# Mutating a minibinder against a DUF1273 protein

The target is a DUF1273 domain-containing protein from Anaerotignum.

Target sequence: MGRKCFFIGHRDAPFEIYDDLCDVIEQHISKFGVTEFYVGNHGSFDFMAGRAVGVFKKKYANISLYLCLAYYPKKKLELPAYFDGSYLPEGQEMVPYRVAIPRLNRYMIAHSDFVIAYVKNITGGAYVSLEYAEKLQKQGKLHVWKLI

Starting binder sequence: MKMMQVKVTGITEDQAYEIWDKAKEKVPLPPDQVQLYIEEDGTYIYFVDAPEEEADEFAKFVKEEVAKQ

The two are predicted to dock like this:
Amino acid sequence: MGRKCFFIGHRDAPFEIYDDLCDVIEQHISKFGVTEFYVGNHGSFDFMAGRAVGVFKKKYANISLYLCLAYYPKKKLELPAYFDGSYLPEGQEMVPYRVAIPRLNRYMIAHSDFVIAYVKNITGGAYVSLEYAEKLQKQGKLHVWKLI
Amino acid sequence: MKMMQVKVTGITEDQAYEIWDKAKEKVPLPPDQVQLYIEEDGTYIYFVDAPEEEADEFAKFVKEEVAKQ
Repeated sequence: MGRKCFFIGHRDAPFEIYDDLCDVIEQHISKFGVTEFYVGNHGSFDFMAGRAVGVFKKKYANISLYLCLAYYPKKKLELPAYFDGSYLPEGQEMVPYRVAIPRLNRYMIAHSDFVIAYVKNITGGAYVSLEYAEKLQKQGKLHVWKLI
Repeated sequence: MKMMQVKVTGITEDQAYEIWDKAKEKVPLPPDQVQLYIEEDGTYIYFVDAPEEEADEFAKFVKEEVAKQ
């Protein structure tokens, strides 16, 4: 039975972490049975995560990748072909614009089996999301893997 | 393959898309190798993931067009 993974990371994550990110993603596929990946489209960590899963979709069968949307886009999205589509959670369209991204992240964390995170600052939206994910991990609801 | 990004502020969304369209015409790359992210804080990020020469050319062109704004 397939499992779900969400990504949390800094918008300015350095490209130098890409190889480590790939290793962790592959472990989640081959060792932890993840089949569905969900990523945002904000900053370099999300870019790298999507790219990495896209590469592994060529190597492993049954891998899906979805772009998570905080709100309906004003223009039609131009997604790389390695995305299987976009995902807007039910009810998310009613969330005020100003808080749409934090609310999406909270929803995705609560509905994932795994979170892969790259968070070096103890402030900001990525840290808030990681804190929530770790709370749920303590409750046994998901597993958080933190990249160094 | 080389990953690069060009972060741009101080322009409008229409200007960001105009630069995007010009860059894709000047340095044609497969759609999967270039992306434009629109951040909620008014930052625009042009990502390229392509062979080094084409990636450098694409990023250079974006920077030149931004400087004209």

Every structure and outcome here is a computed view of the interface, not a laboratory measurement.

1. Problem: Does mutating binder tyrosine 37 to tryptophan and valine 66 to isoleucine compromise binding? Solution: Yes, predicted binding is compromised, so the starting design remains the current lead. On the binder's second strand, Tyr37 lies against target Asn41, His42 and Phe47, and the larger tryptophan also reaches Asp46. Position 66 makes no lasting target contact in either form. Elsewhere, binder Tyr17 leaves target Lys75, which pairs with binder Glu13 instead. Neither mutation can be singled out.

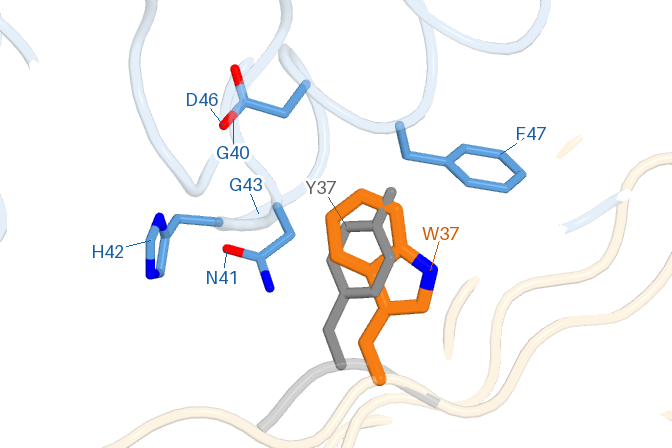
Tyrosine 37 to tryptophan, with the old side chain gray, the new one orange, and target residues including Asn41, His42, Asp46 and Phe47 blue. The close-ups each come from a single predicted structure, whose polar contacts are dashed; a bond that most other predictions lack is treated as absent in the text.

2. Problem: Does the binder lose or gain affinity with tryptophan 20 to tyrosine? Solution: It gains predicted affinity and becomes the current lead. Either ring, on the first helix, only grazes target Glu78. Farther off, binder Tyr37 adds contact with target Gly43, and binder Asp41 replaces Glu40 in a salt bridge to target Arg11. The benefit may therefore be indirect.

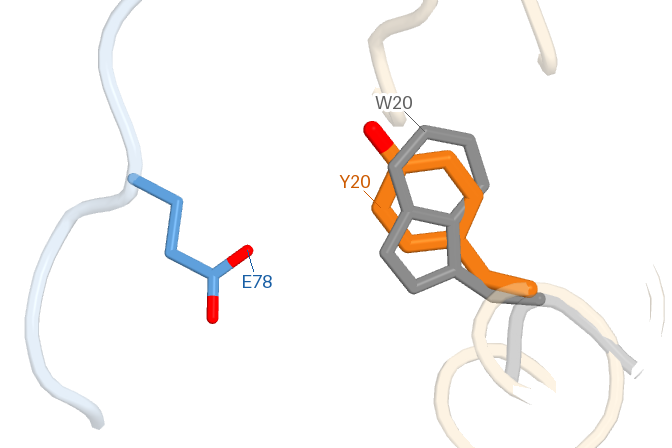
Tryptophan 20 to tyrosine, shown with target Glu78.

3. Problem: If only improved binding earns a place, does binder tyrosine 37 to tryptophan qualify alone? Solution: It doesn't; predicted binding falls sharply. The new ring trades target Gly43 for Asp46, and the salt bridge to target Arg11 returns from binder Asp41 to Glu40. Reversing the contacts just gained may be part of the cost.

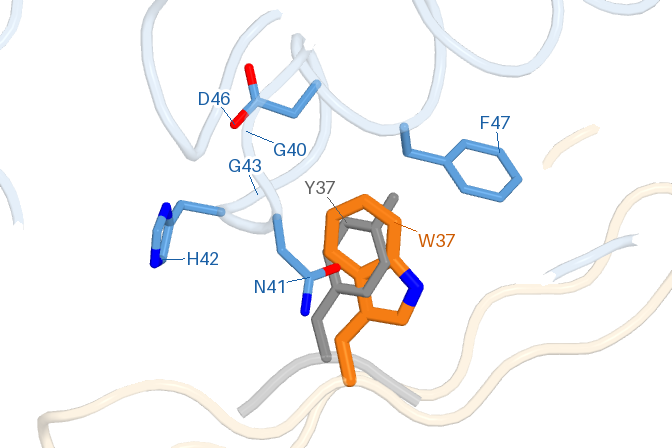
Tyrosine 37 to tryptophan, with target Asn41, His42, Gly43, Asp46 and Phe47.

4. Problem: If we mutate glutamine 5 to methionine, glutamine 33 to serine and isoleucine 45 to glutamine, does the binder hold on differently? Solution: Yes, it is predicted to hold on better, and all three mutations enter the current lead. Met5 keeps the first strand's contact with target Phe15, while binder Ser33 brings a loop into light contact with target Phe47 and Arg51. On the third strand, Gln45 hydrogen-bonds to the backbone of target Gly43, which isoleucine only brushes. Binder Glu39 moves its hydrogen bond from that backbone to target His42, and binder Asp32 gains a backbone bond to target Arg51. The credit cannot be divided among the mutations.

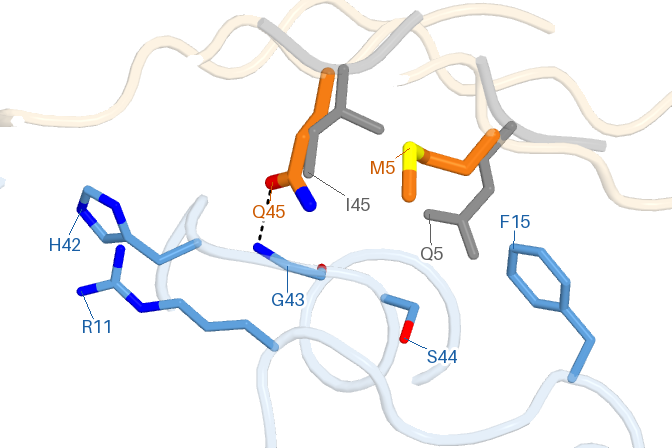
Glutamine 5 to methionine and isoleucine 45 to glutamine, with target Phe15, His42 and Gly43.

5. Problem: In this new background, does binder tyrosine 37 to tryptophan compromise binding? Solution: Yes, modelled binding weakens. Tyrosine rests against target Asn41, His42, Gly43 and Phe47, whereas tryptophan retains only Asn41. Although binder Gln35 gains a hydrogen bond to target Tyr82, the bulkier ring seems to fit poorly among these neighbours.

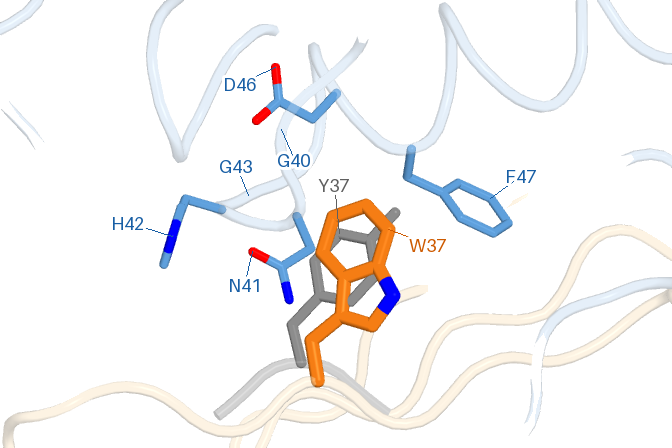
Tyrosine 37 to tryptophan, with target Asn41, His42, Gly43 and Phe47.

6. Problem: Does the binder lose or gain affinity with aspartate 32 to glutamate? Solution: It loses predicted affinity. From its loop, Asp32 nestles against target Pro80, Ala81 and Tyr82, hydrogen-bonds to the Ala81 backbone, and uses its own backbone to bond with target Arg51. Glutamate keeps only the Pro80 contact. Since the charge is unchanged, the extra length is the likely trouble.

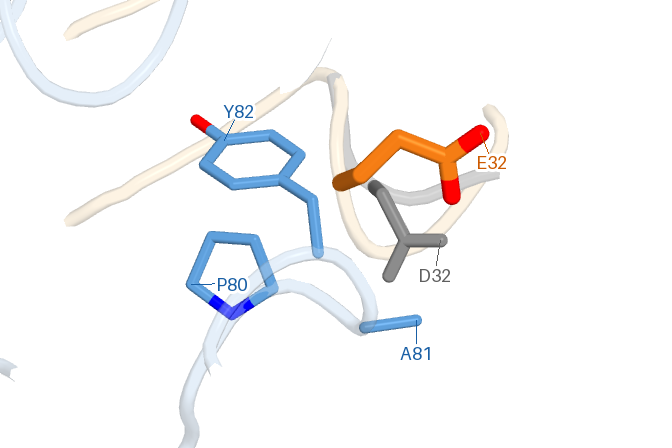
Aspartate 32 to glutamate, with target Pro80, Ala81 and Tyr82.

7. Problem: Does binder methionine 4 to glutamate qualify as an improvement? Solution: It doesn't; predicted binding is about flat, and Met4 stays. Both side chains only skim target Phe15 from the first strand, which may explain why adding a charge matters so little.

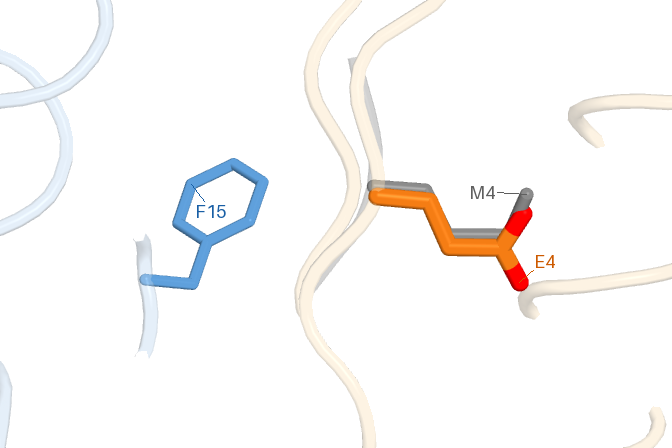
Methionine 4 to glutamate, with target Phe15.

8. Problem: With tyrosine 37 to tryptophan and glutamate 39 to glutamine, does the binder hold on differently? Solution: Yes, its predicted hold improves, and this variant becomes the current lead. Trp37 meets target Asn41, His42, Asp46 and Phe47, giving up Gly43. On the same binder strand, Glu39 has a salt bridge to target Arg11 and a hydrogen bond to His42. Neutral Gln39 instead hydrogen-bonds to target Arg11 and the Asn41 backbone while leaning on His42. Tryptophan alone scores a loss in this same background, so glutamine appears to accommodate it, perhaps because an amide can both donate and accept hydrogen bonds. Without a variant carrying Gln39 alone, we cannot say whether tryptophan itself adds anything.

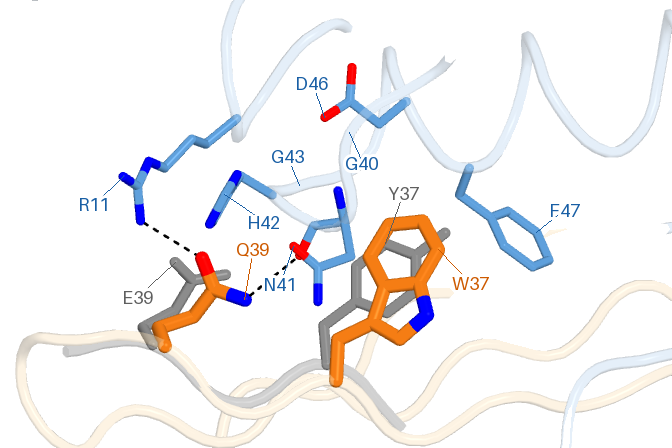
Tyrosine 37 to tryptophan and glutamate 39 to glutamine, with target Arg11, Asn41, His42, Asp46 and Phe47.

9. Problem: Do binder tryptophan 37 to leucine and phenylalanine 47 to methionine compromise binding? Solution: Yes, predicted binding suffers badly. Leu37 touches target Gly43 in place of Asp46. The binder's own Phe47, on the third strand, sits against target Phe15, Gly43, Ser44 and Phe47, and methionine loses Gly43. Binder Met3 and Met5 shed contacts too. Broad aromatic rings may fill this surface better, though the two changes are not separated.

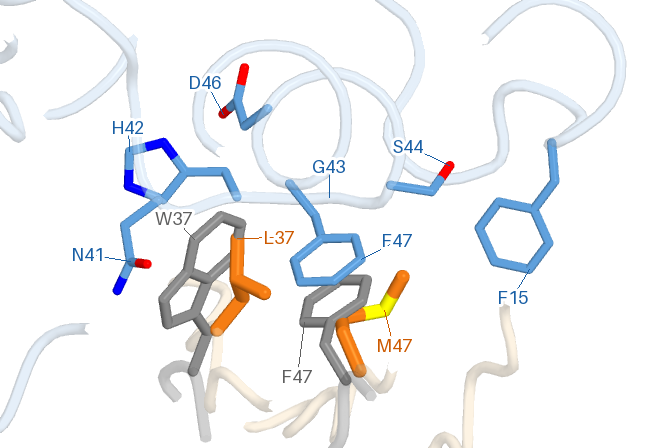
Tryptophan 37 to leucine and phenylalanine 47 to methionine, with target Phe15, Gly43, Asp46 and Phe47.

10. Problem: Does the binder lose or gain affinity with glutamine 35 to methionine, glutamate 40 to lysine and phenylalanine 47 to valine? Solution: It loses a great deal of predicted affinity. Met35, on the second strand, reaches target Phe83 but drops the hydrogen bond to Tyr82. Reversing the charge at binder loop position 40 removes a salt bridge to target Arg11 and puts lysine beside target Arg98. Little Val47 touches only target Phe47. Any of these could contribute.

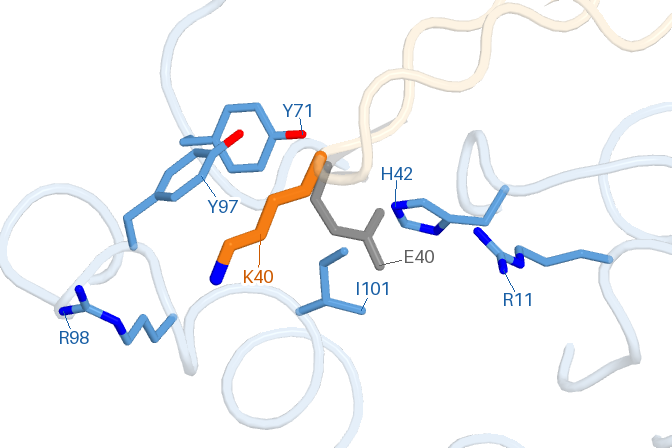
Glutamate 40 to lysine, with target Arg11, Tyr97, Arg98 and Ile101.

11. Problem: Do binder tyrosine 17 to arginine and glutamate 40 to glutamine qualify as an improvement? Solution: They don't; predicted binding goes down. On the first helix, Arg17 still lies along target Lys75 but brings like charges together. Binder Gln40 exchanges the salt bridge to target Arg11 for a hydrogen bond to the Tyr97 backbone, and binder Gln39 also lets go of that arginine. Poorer charge matching is a plausible cause.

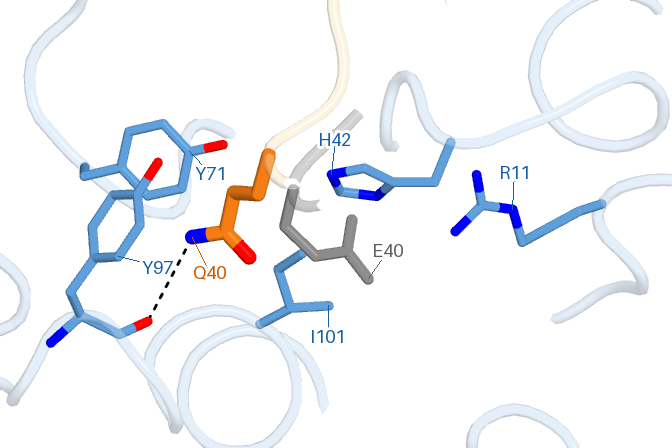
Glutamate 40 to glutamine, with target Arg11, Tyr71 and Tyr97.

12. Problem: If we mutate glutamine 39 to lysine, does the binder hold on differently? Solution: Yes, its predicted hold is far weaker. Lysine preserves the contacts with target Asn41 and His42 but loses the hydrogen bond to Arg11. Binder Glu40 also loses its bridge to that arginine, and binder Gln45 its bond to target Gly43. A positive charge here probably repels the arginine and unsettles the surrounding network.

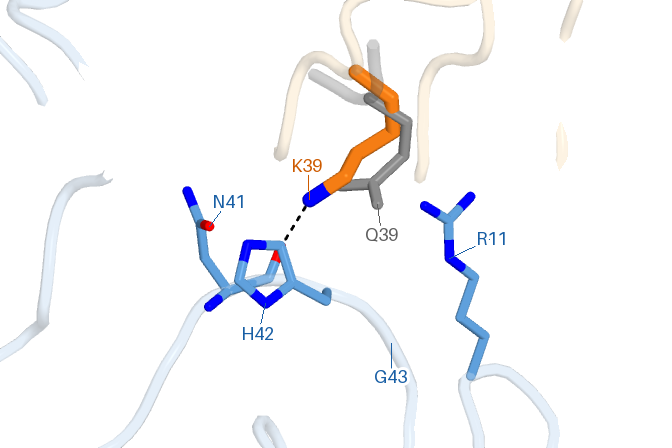
Glutamine 39 to lysine, with target Arg11, Asn41, His42 and Gly43.

13. Problem: Do binder aspartate 32 to glutamate, glutamine 35 to arginine and glutamine 39 to leucine compromise binding? Solution: Yes, predicted binding is severely compromised. All three positions lose their hydrogen bonds. Glu32 approaches the like charge of target Glu78, binder Arg35 makes only glancing contacts, and binder Leu39 merely rests on target Arg11. The whole binder shifts, and its Lys24 loses a salt bridge to target Glu78, so blame is hard to assign.

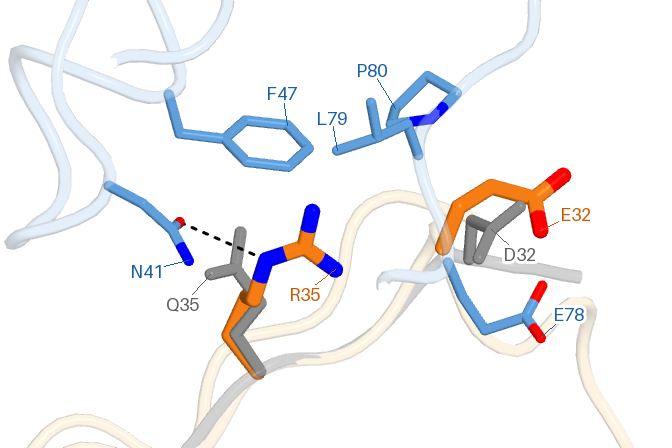
Aspartate 32 to glutamate and glutamine 35 to arginine, with the old binder overlaid on the new pose beside target Phe47, Glu78 and Pro80.

14. Problem: Does the binder lose or gain affinity with valine 34 to leucine? Solution: It loses computed affinity. Either residue, on the second strand, hardly reaches target Pro80. Binder Asp49 loses its backbone hydrogen bond to target Arg51, but the local contacts do not explain the result.

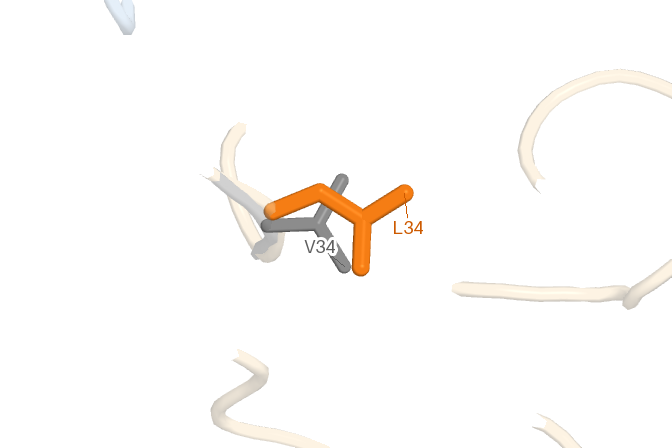
Valine 34 to leucine, with no target residue near enough to draw.

15. Problem: Do binder aspartate 14 to glutamate, tyrosine 17 to glutamate and glutamine 35 to methionine earn a place by improving binding? Solution: They don't; expected binding drops. The salt bridge to target Lys75 moves along the binder's first helix from position 14 to 17, replacing the tyrosine's packing. Binder Met35 again trades the hydrogen bond to target Tyr82 for contact with Phe83. Taken together, the replacements seem worth less than the originals.

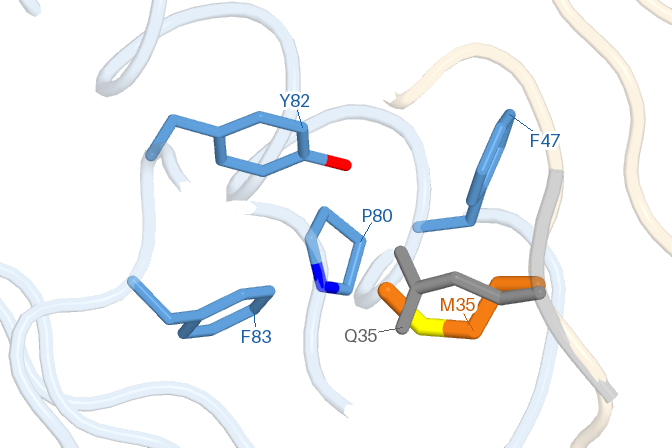
Glutamine 35 to methionine, with target Phe47, Pro80, Tyr82 and Phe83.

16. Problem: With aspartate 32 to tyrosine, tryptophan 37 to serine and aspartate 49 to tryptophan, does the binder hold on differently? Solution: Yes, it loses much of its predicted hold. Tyr32 lacks aspartate's hydrogen bonds. Ser37 bonds to target Asn41 but no longer covers His42, Asp46 or Phe47. On the third strand, binder Trp49 still touches target Phe47 and Arg51 but gives up the salt bridge and backbone bond to the latter. Lost packing and lost polar pairing may both count.

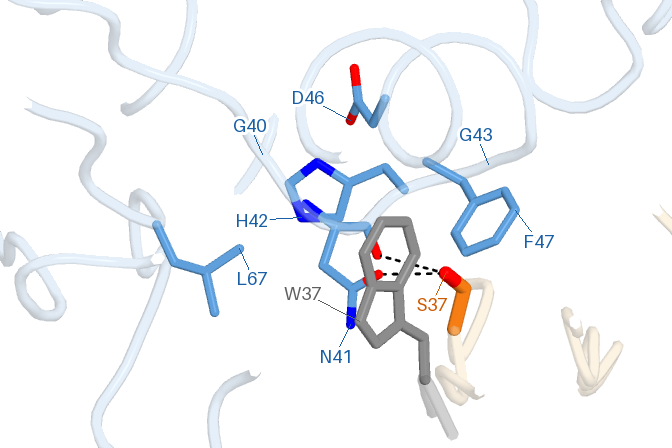
Tryptophan 37 to serine, with target Asn41, His42, Asp46 and Phe47.

17. Problem: Do binder glutamate 40 to glutamine, glutamine 45 to asparagine and phenylalanine 47 to valine compromise binding? Solution: Yes, modelled binding falls steeply. Gln40 again forfeits the salt bridge to target Arg11, and the shorter Asn45 misses the backbone of target Gly43. Val47 leaves target Phe15, Gly43 and Ser44. Binder Met5 takes up some of that vacated surface but abandons target Phe15, apparently a poor exchange. No mutation is isolated here.

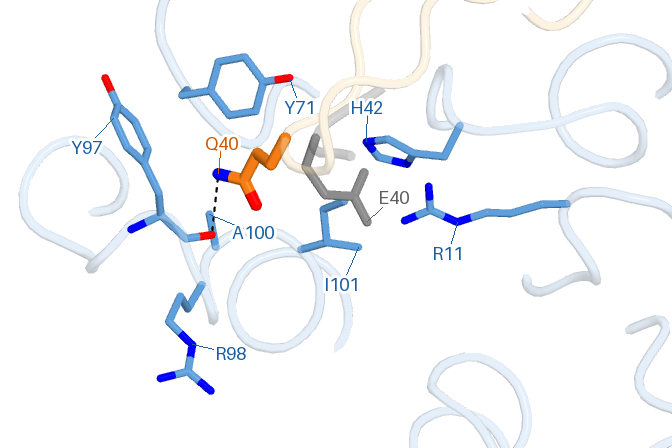
Glutamate 40 to glutamine, with target Arg11, Tyr71, Tyr97 and Ile101.

18. Problem: Does the binder lose or gain affinity with serine 33 to proline and glutamine 39 to methionine? Solution: Predicted affinity drops by a wide margin. Met39 touches target Arg11 and His42 without glutamine's hydrogen bonds. Pro33 loses serine's faint contact with target Arg51, and neighbouring binder Asp32 loses its backbone bond to that arginine. A stiffened loop, the missing amide or both could be responsible.

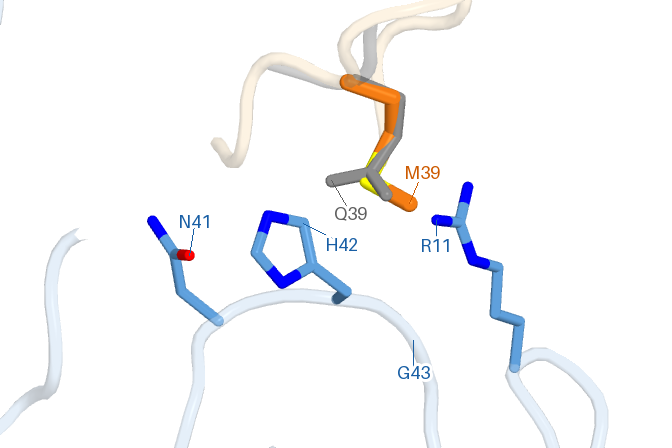
Glutamine 39 to methionine, with target Arg11, Asn41 and His42.

The best design overall is variant 8, with a confidently modelled interface and far better predicted binding than the start. It carries glutamine 5 to methionine, tryptophan 20 to tyrosine, glutamine 33 to serine, tyrosine 37 to tryptophan, glutamate 39 to glutamine and isoleucine 45 to glutamine.

Final binder sequence: MKMMMVKVTGITEDQAYEIYDKAKEKVPLPPDSVQLWIQEDGTYQYFVDAPEEEADEFAKFVKEEVAKQ

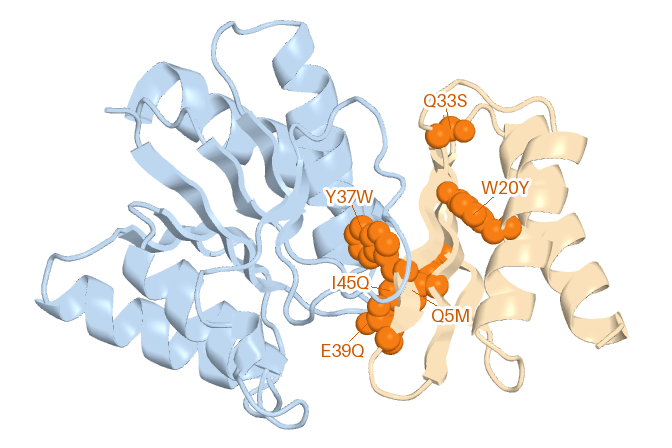
The whole final complex, with the target pale blue, the binder pale orange and side chains that differ from the start as orange spheres.

What does this target want from a binder? The predictions favor a sheet with large, nonpolar side chains at its centre. Binder Met3, Met5 and Phe47 gather around target Phe15, and binder Trp37 covers target Asn41, His42, Asp46 and Phe47. That tryptophan is favored only alongside binder Gln39, whose neutral amide links target Arg11 to the Asn41 backbone. Off the sheet, tyrosine is preferred to tryptophan at binder position 20, for unclear reasons.

Around the centre, the predictions favor polar side chains of suitable length: a short aspartate at binder position 32 for the backbone of target Ala81, and glutamines at 35 and 45 for target Tyr82 and Gly43. The best design also matches charges, with binder Glu40, Asp49, Asp14 and Lys24 facing target Arg11, Arg51, Lys75 and Glu78, respectively.

Single mutations argue against lysine at binder position 39, glutamate at 32 and leucine at 34. With less certainty, because the mutations come in groups, the predictions also disfavor shrinking the aromatics at 37 and 47, putting nonpolar residues at 35 or 39, and removing the negative charge at 40 or 49.